The target is protein FAM136A from Pentapetalae.

Target sequence: MDYAAGAEERMVSERVQQRLHQVNIAAKEHLSPIQDHVNFTLQQAYFKCAHECFDRRRSQDEISNCVENCSVPVVRSQQMVENEMAKFQEKLNRSLMVCQDKYETAKQQNKPGALNDLESCVDQSTQDGIKMLPHLCQRLKAAFSISN

Starting nanobody, numbered sequentially along the chain: QVQLVESGGALVQPGGSLRLSCAASGFTSSNKIMRWYRQAPGKEREWVAAILKLGNVKTYEDSVKGRFTISRDDARNTVYLQMNSLKPEDTAVYYCAAGKKFNALKFHSESDVDHWGQGTQVTVSS

Structure prediction before any mutation:
């Protein structure tokens, strides 16, 4: 029975899963103030704007156009967040693809420690990704004019 | 004509075991992240396990770790889910899924799935 080899492979798999999950946690934590701003501050502003669209001097078509215009800042802000996160995901995925390519080469050459080298590559890629999150959030805060 | 066909769902008693199979056709499953999802009655579909391209690293949702094992047979282009120590809360329709992308923001998000199977029913009851 090959418990020692299977245990090492299982432990590497668990550590890699944990590292990938840590990116998810870090992204949620860094985005929390941005998400709060969009979900509360911009939504509140949208509803205040839309509420003031209802004026007895306006036609129904004028009210509808007014309300639609009020949503532009919220929609634009949501799109900016989605776009920045898509860029982040794509860059991280490309870095992980490089890790996979190196692993396949090492496996074809029967190099010892290929799976541990894969783990190290994933660790570096995820740490580099986590380090980019504050800069990404600063760009979003600047775009939304968030002072803190 | 990409297809994923699940099989192996059955009625079992608590503590029992099942092996689900997902036969892929029209593409090479080793070029994809292969995943299992499940949907219990009245609940949202949830991720269960994945076998990544990345070193064939196997990942699991916390509630199934140690009980379920995902594996892949490249010669048969088939993915398996070995389910041991089954509990009534494992009752669900189990779906095989394939996609190329990993989503760091929504770990194993359904938006990264390109192809779904039809599902196979697993029922765990005494």
């Amino acid at each position: 029975m090959d418990y020692a080899a299977g245990a090492e492979e299982r432990m590497v798999s668990e550590r890699v899963q944990q590292r990938l999950h840590q990116v998810n946690i870090a992204a949620k934590e860094h985005l929390s103030p941005i998400q709060d701003h969009v979900n509360f501050t911009l939504q509140q502003a949208y509803f205040k704007c839309a509420h003031e669209c209802f004026d007895r001097r306006r036609s129904q078509d004028e009210i509808s156009n007014c309300v639609e215009n009020c949503s532009v800042p919220v929609v634009r802000s949501q799109q900016m967040v989605e776009n920045e996160m898509a860029k982040f995901q794509e860059k991280l995925n490309r870095s992980l693809m490089v890790c996979q390519d190196k692993y396949e080469t090492a496996k074809q050459q029967n190099k010892p420690g290929a799976l541990n080298d894969l783990e190290s590559c994933v660790d570096q890629s995820t740490q580099d990704g986590i380090k980019m999150l504050p800069h990404l959030c600063q760009r979003l805060k600047a775009a939304f004019s968030i002072s803190n | 004509q990409v297809q994923l066909v699940e099989s192996g769902g059955a009625l079992v008693q608590p503590g029992g075991s099942l092996r689900l199979s997902c036969a892929a056709s029209g593409f090479t499953s080793s070029n994809k992240i292969m995943r299992w999802y499940r949907q219990a009655p009245g609940k949202e579909r949830e991720w269960v396990a994945a076998i990544l391209k990345l070193g064939n690293v196997k990942t699991y949702e916390d509630s199934v770790k140690g009980r379920f094992t995902i594996s892949r047979d490249d010669a048969r282009n088939t993915v398996y889910l070995q389910m041991n120590s089954l509990k009534p809360e494992d009752t669900a329709v189990y779906y095989c899924a394939a996609g190329k992308k990993f989503n760091a923001l929504k770990f194993h998000s359904e938006s990264d799935v390109d192809h779904w199977g039809q599902g196979t029913q697993v029922t765990v009851s005494s």

All structures and binding effects described here are computed predictions, not laboratory measurements.

## Variant 1: Leu54Phe, Phe102Val

The nanobody's Leu54, in CDR2, rests against target Leu96, Gln100, Leu118 and Val122. Its Phe102, in CDR3, touches target Leu20 and makes a backbone hydrogen bond to Asn93. With Leu54Phe and Phe102Val, the variant ranks far worse than the start and has no reliable pose. Crowding at 54 or altered packing at 102 could be responsible.

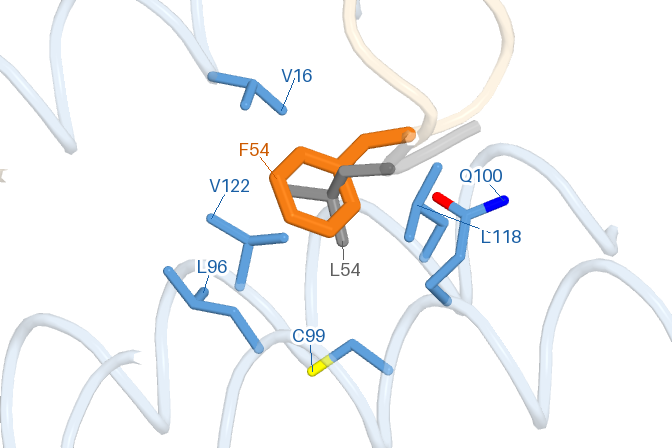
Leu54Phe near target Leu96, Gln100, Leu118 and Val122, with the old side chain gray, the new one orange and target residues blue. Only one of the repeated predictions is pictured each time, with dashes for its possible hydrogen bonds; the text goes by what most predictions agree on, which may be fewer bonds.

## Variant 2: Phe102Pro

Phe102Pro alone removes the aromatic ring lying against target Leu20. It ranks worse, and the binding mode becomes uncertain. Proline offers less surface and restricts the backbone, which may not suit the loop as it sits in this design.

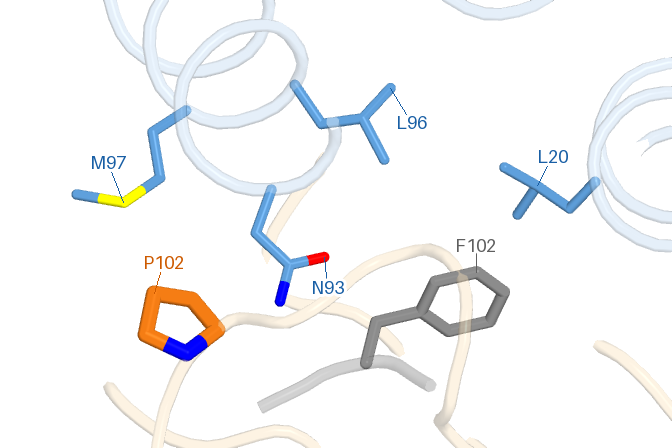
Phe102Pro laid onto the earlier pose, near target Leu20 and Asn93.

## Variant 3: Lys53Leu, Phe102Tyr, Asn103Ser, Leu105Val

Alongside Phe102Tyr, Lys53Leu changes a backbone hydrogen-bond partner of target Gln100, and Asn103Ser a residue grazing target Gln89. Leu105Val shortens a residue that contacts target Met85 and Gln89 and has a backbone hydrogen bond to Asn24. The set ranks far worse. No convincing complex emerges, and the four effects cannot be separated.

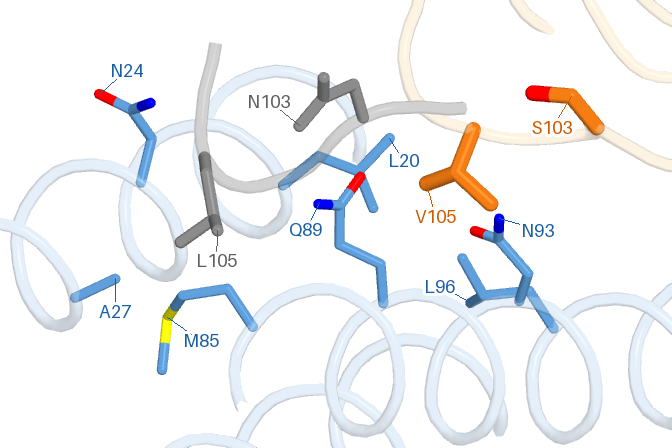
Leu105Val and Asn103Ser on the earlier pose, with target Asn24, Met85 and Gln89.

## Variant 4: Thr59Arg

Thr59Arg puts a long, charged side chain where CDR2 meets target Gln17. This ranks far worse, leaving the nanobody without a clear placement. Arginine may be too large for the space threonine occupies.

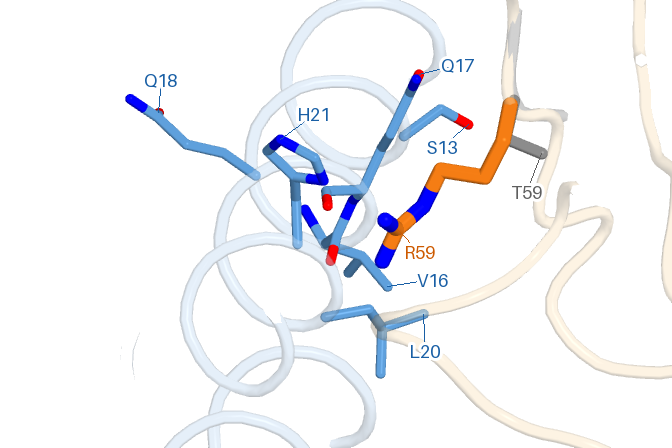
Thr59Arg on the earlier pose, near target Gln17, Leu20 and His21.

## Variant 5: Lys58Ala, Leu105Asp

Lys58Ala trims a residue that only brushes target Ser13 and Gln17, while Leu105Asp replaces the leucine against target Met85 and Gln89. The pair ranks far worse and yields no trustworthy pose. Burying a negative charge beside methionine is a plausible cost, though neither mutation is tested alone.

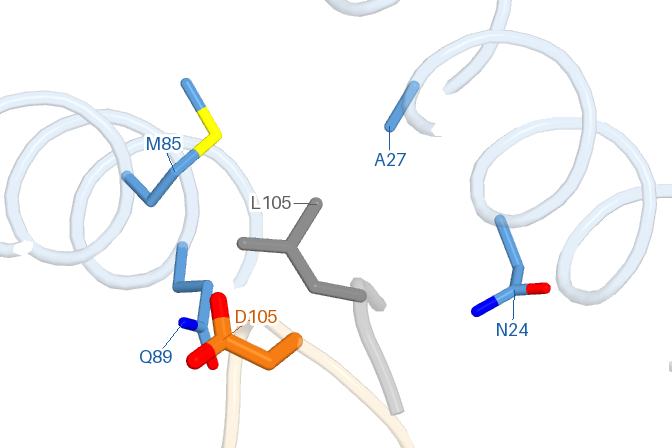
Leu105Asp on the earlier pose, with target Asn24, Ala27, Met85 and Gln89.

## Variant 6: Thr59Ser

Thr59Ser keeps the hydroxyl but removes a methyl group from the residue against target Gln17. The result ranks worse, with an uncertain pose. Since arginine also does poorly, threonine's compact, branched shape may matter here.

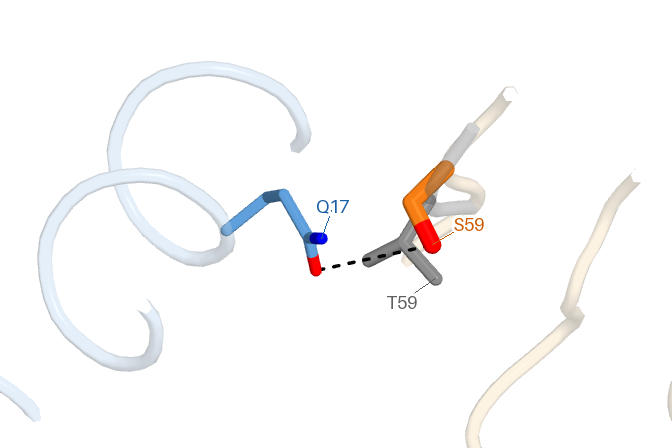
Thr59Ser beside target Gln17.

## Variant 7: Gly55Ala

Gly55Ala adds a methyl group to a CDR2 residue that has a backbone hydrogen bond to target Gln100. It ranks far better and becomes the working design.

Ala55 keeps that bond, adds another to target Ser13 and nestles against Val16. The nanobody's Leu54 trades target Gln100, Leu118 and Val122 for Val16 and Leu20, while its Lys53 gains packing against Gln100. The methyl probably supplies hydrophobic contact and limits the loop's flexibility, helping it bridge two target helices.

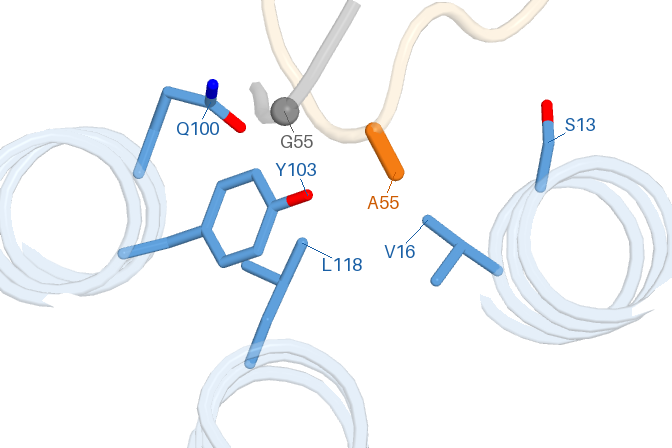
Gly55Ala among target Ser13, Val16 and Gln100.

## Variant 8: Phe102Pro, Phe107Pro

In the new working design, Phe102 lies against target Asn93 and Leu96, and Phe107 has no consistent target contact. Combining Phe102Pro with Phe107Pro ranks better, so both are carried forward.

Pro102 touches target Asn93 and Met97, while Pro107 stays off the interface. The prolines may stiffen CDR3 in a useful shape. Phe102Pro ranks worse in variant 2, so its effect seems to depend on Ala55, Pro107 or both.

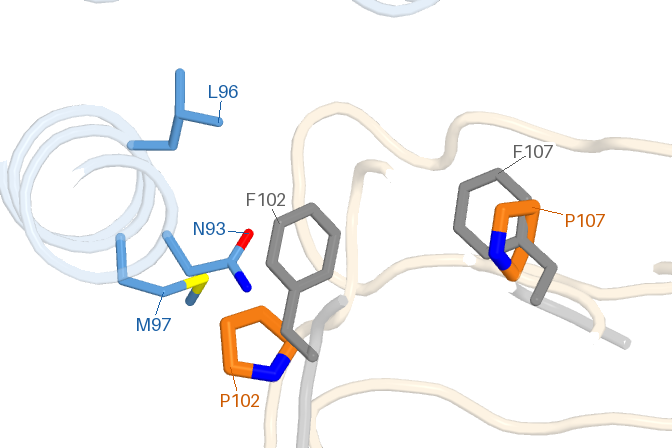
Phe102Pro and Phe107Pro, with target Asn93, Leu96 and Met97.

## Variant 9: Thr59Pro, Ala104Gly

Thr59Pro changes a residue now only skimming target Gln17. Ala104Gly strips the methyl from one that contacts target Leu20 and has a backbone hydrogen bond to Asn93. Together they rank far worse, with no dependable pose. Proline could distort the end of CDR2, and glycine could cost packing and loosen CDR3.

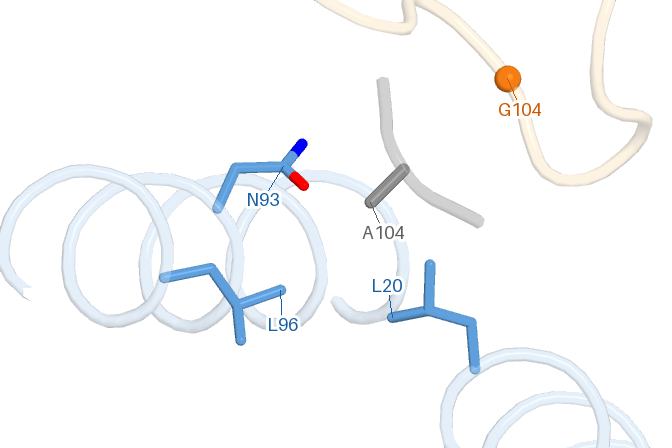
Ala104Gly on the earlier pose, near target Leu20, Asn93 and Leu96.

## Variant 10: Lys53Arg, Leu54Phe, Thr59Ile, Lys106Asp

Lys53Arg alters a contact with target Met97 and Gln100, and Leu54Phe one with target Val16 and Leu96. Thr59Ile sits by target Gln17, and Lys106Asp reverses a charge against target Gln89. This variant ranks far worse, and its placement is unresolved. Leu54Phe also appears in variant 1, which makes the larger ring a suspect, but it is never isolated.

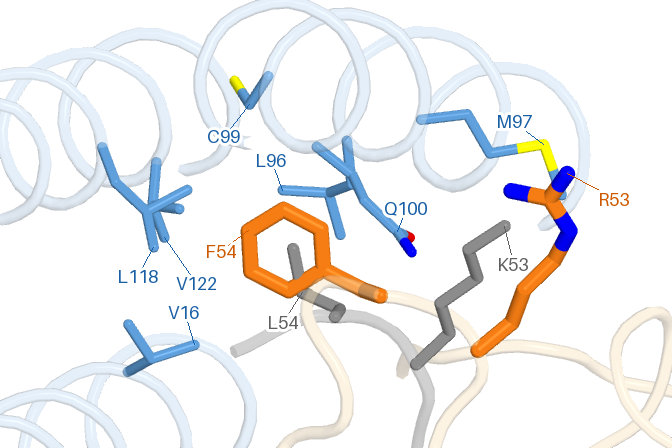
Leu54Phe and Lys53Arg near target Val16, Leu96, Met97 and Gln100.

## Variant 11: Asn56Ser, Val57Leu

Asn56Ser shortens a backbone hydrogen-bond partner of target Ser13, and Val57Leu enlarges the side chain against target Val16 and Gln17. The ranking is far worse, and no reliable contacts can be assigned. Either change might disturb the close fit of CDR2 against this helix.

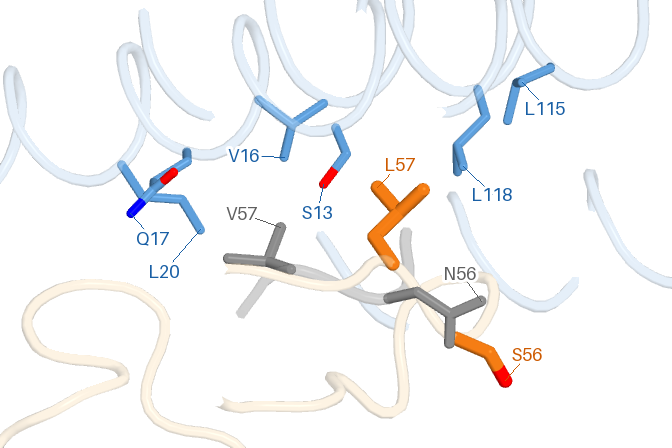
Val57Leu and Asn56Ser beside target Ser13, Val16 and Gln17.

## Variant 12: Val57His

Val57His brings a polar ring to the same contact with target Val16 and Gln17. It ranks far worse and gives no settled pose. As a single mutation, it suggests more directly that this spot prefers a small hydrophobic side chain.

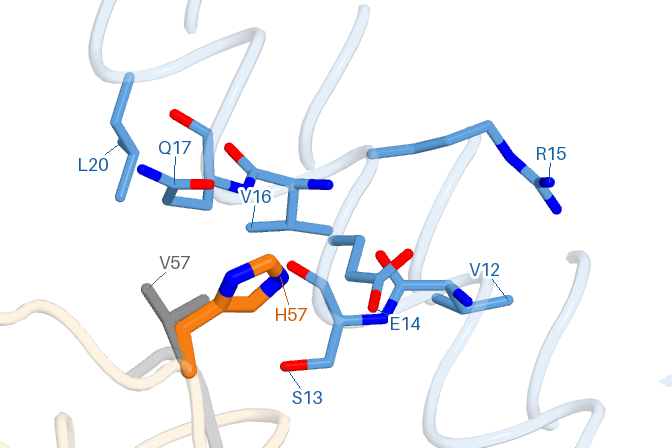
Val57His on the earlier pose, near target Ser13, Val16, Gln17 and Leu20.

## Variant 13: Val57Tyr, Pro102Leu

Val57Tyr puts a larger ring at that site, while Pro102Leu replaces the proline against target Asn93 and Met97. The combination ranks far worse.

Tyr57 reaches target Gln17 and Leu20 but loses Val16. Leu102 retains both of proline's partners and adds a backbone hydrogen bond to target Asn93. The lost Val16 contact or a more flexible CDR3 may outweigh that bond.

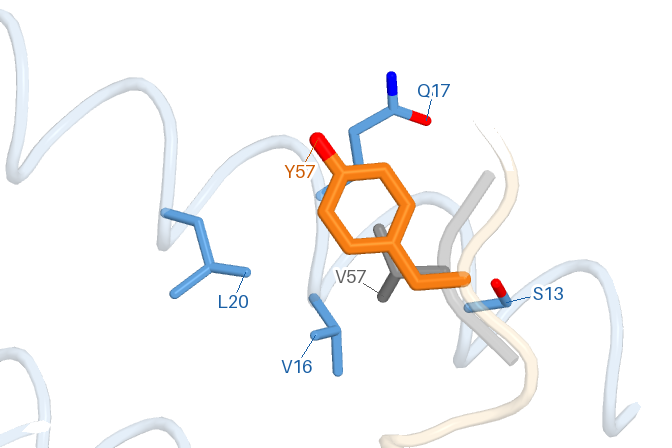
Val57Tyr with target Ser13, Val16, Gln17 and Leu20.

## Variant 14: Leu52Phe, Leu105Val

Leu52Phe enlarges a CDR2 residue just within reach of target Leu20. Leu105Val shortens one now nestled among target Leu20, Val23, Asn24 and Leu92, with a backbone hydrogen bond to Asn24. The variant ranks far worse, without a credible pose. Valine may fall short of this hydrophobic patch, although crowding by Phe52 is also possible.

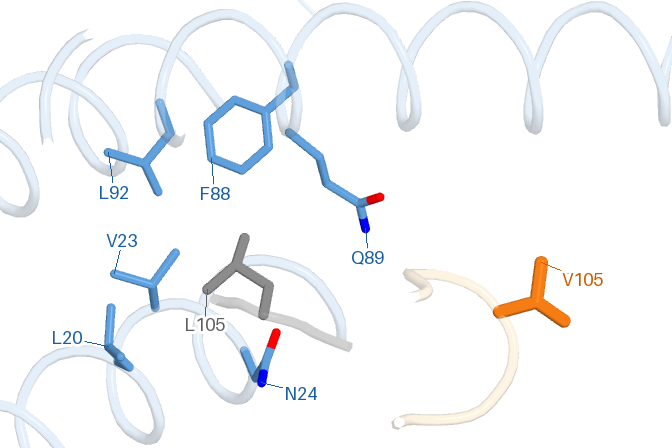
Leu105Val on the earlier pose, among target Leu20, Val23, Asn24 and Leu92.

## Variant 15: Asn31Ile, Ala55Gly

Asn31Ile changes a CDR1 residue with no persistent target contact, and Ala55Gly removes the methyl against target Val16. This ranks far worse.

Ile31 remains off the interface. Gly55 keeps the backbone hydrogen bonds to target Ser13 and Gln100 but loses Val16. Read alongside variant 7, this points to the missing methyl as the likely cause.

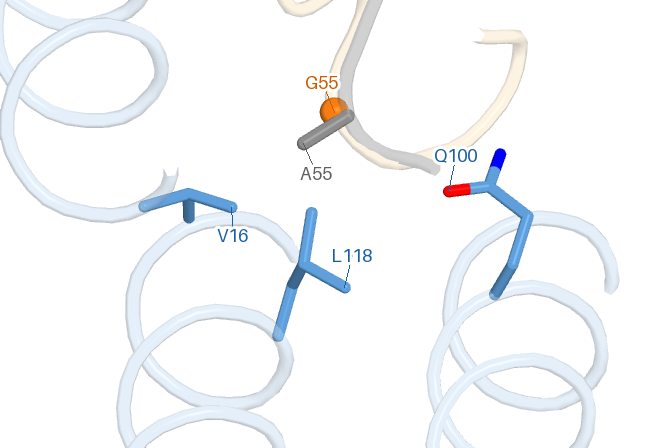
Ala55Gly near target Val16, Gln100 and Leu118.

## Variant 16: Asn31Ile, Ile33Ala, Lys101Gly, Lys106Asn

Asn31Ile and Ile33Ala in CDR1 and Lys101Gly in CDR3 change residues without lasting target contacts. Lys106Asn replaces a side chain resting on target Gln89. The variant ranks better, and all four join the working design.

Asn106 makes a backbone hydrogen bond to target Gln89, Gly101 grazes target Asn93, and the two CDR1 residues stay out of contact. Elsewhere in the nanobody, Val57 gains target Ser13, Pro102 gains target Leu20 and Leu96, and Leu105 loses target Leu92. CDR3 seems to settle differently, but no single mutation can take the credit.

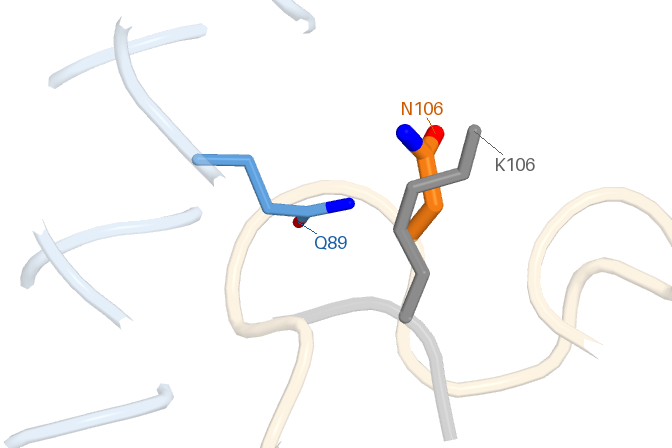
Lys106Asn beside target Gln89.

## Variant 17: Lys53Arg, Asn106Lys

Lys53Arg changes a residue that touches target Met97, has a backbone hydrogen bond to Gln100 and forms a salt bridge with Glu104. Asn106Lys restores lysine at the residue bonded to target Gln89. The pair ranks worse and is not kept.

Arg53 keeps both polar links and adds a salt bridge to target Asp101, but packs against Gln100 instead of Met97. Lys106 loses the hydrogen bond. The nanobody's Leu105 gains packing against target Asn24, yet its Pro102 loses target Leu20 and Leu96, and its Asn103 loses target Gln89. The extra salt bridge apparently cannot offset a looser CDR3 fit.

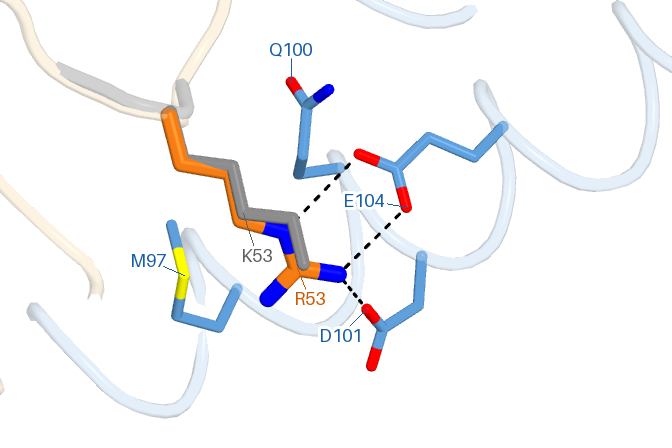
Lys53Arg with target Met97, Gln100, Asp101 and Glu104.

## What the predictions favor

The best design overall is variant 16, which ranks far better than the start and has a confidently predicted interface. It carries Asn31Ile, Ile33Ala, Gly55Ala, Lys101Gly, Phe102Pro, Lys106Asn and Phe107Pro.

Final sequence: QVQLVESGGALVQPGGSLRLSCAASGFTSSIKAMRWYRQAPGKEREWVAAILKLANVKTYEDSVKGRFTISRDDARNTVYLQMNSLKPEDTAVYYCAAGKGPNALNPHSESDVDHWGQGTQVTVSS

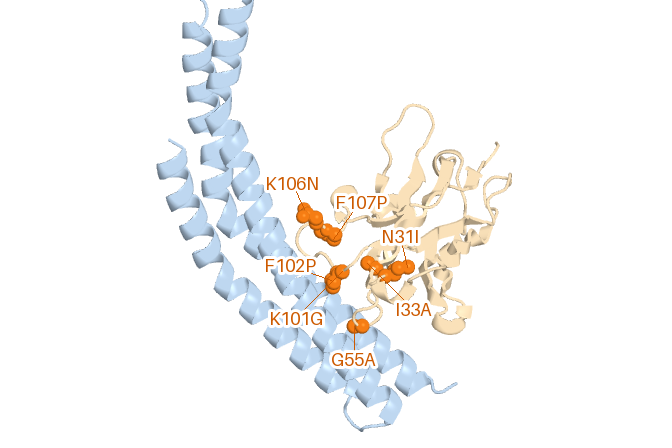
The final complex, with the target pale blue, the nanobody pale orange and side chains that differ from the start as orange spheres.

The predictions favor compact hydrophobic side chains against target Val16, Leu20 and Leu96, surrounded by backbone hydrogen bonds to target Ser13, Asn24, Gln89, Asn93 and Gln100. In the nanobody's CDR2, the clearest preference is alanine at 55, followed by small, branched residues at Val57 and Thr59. Its Leu54 covers the hydrophobic patch, and its Lys53 pairs with target Glu104.

In CDR3, the favored arrangement has Pro102 and a small Ala104 against target Leu20, and Leu105 reaching target Met85 and Phe88. The polar Asn103 and Asn106 bond to target Asn93 and Gln89, respectively. Support for these choices comes from combined mutations, and Pro102 is favored only in designs that also carry Ala55 and Pro107.

The predictions argue against glycine at 55, larger residues at 57 and replacing Thr59. With less certainty, they also disfavor an aromatic ring at 54, glycine at 104 and a shorter or charged side chain at 105.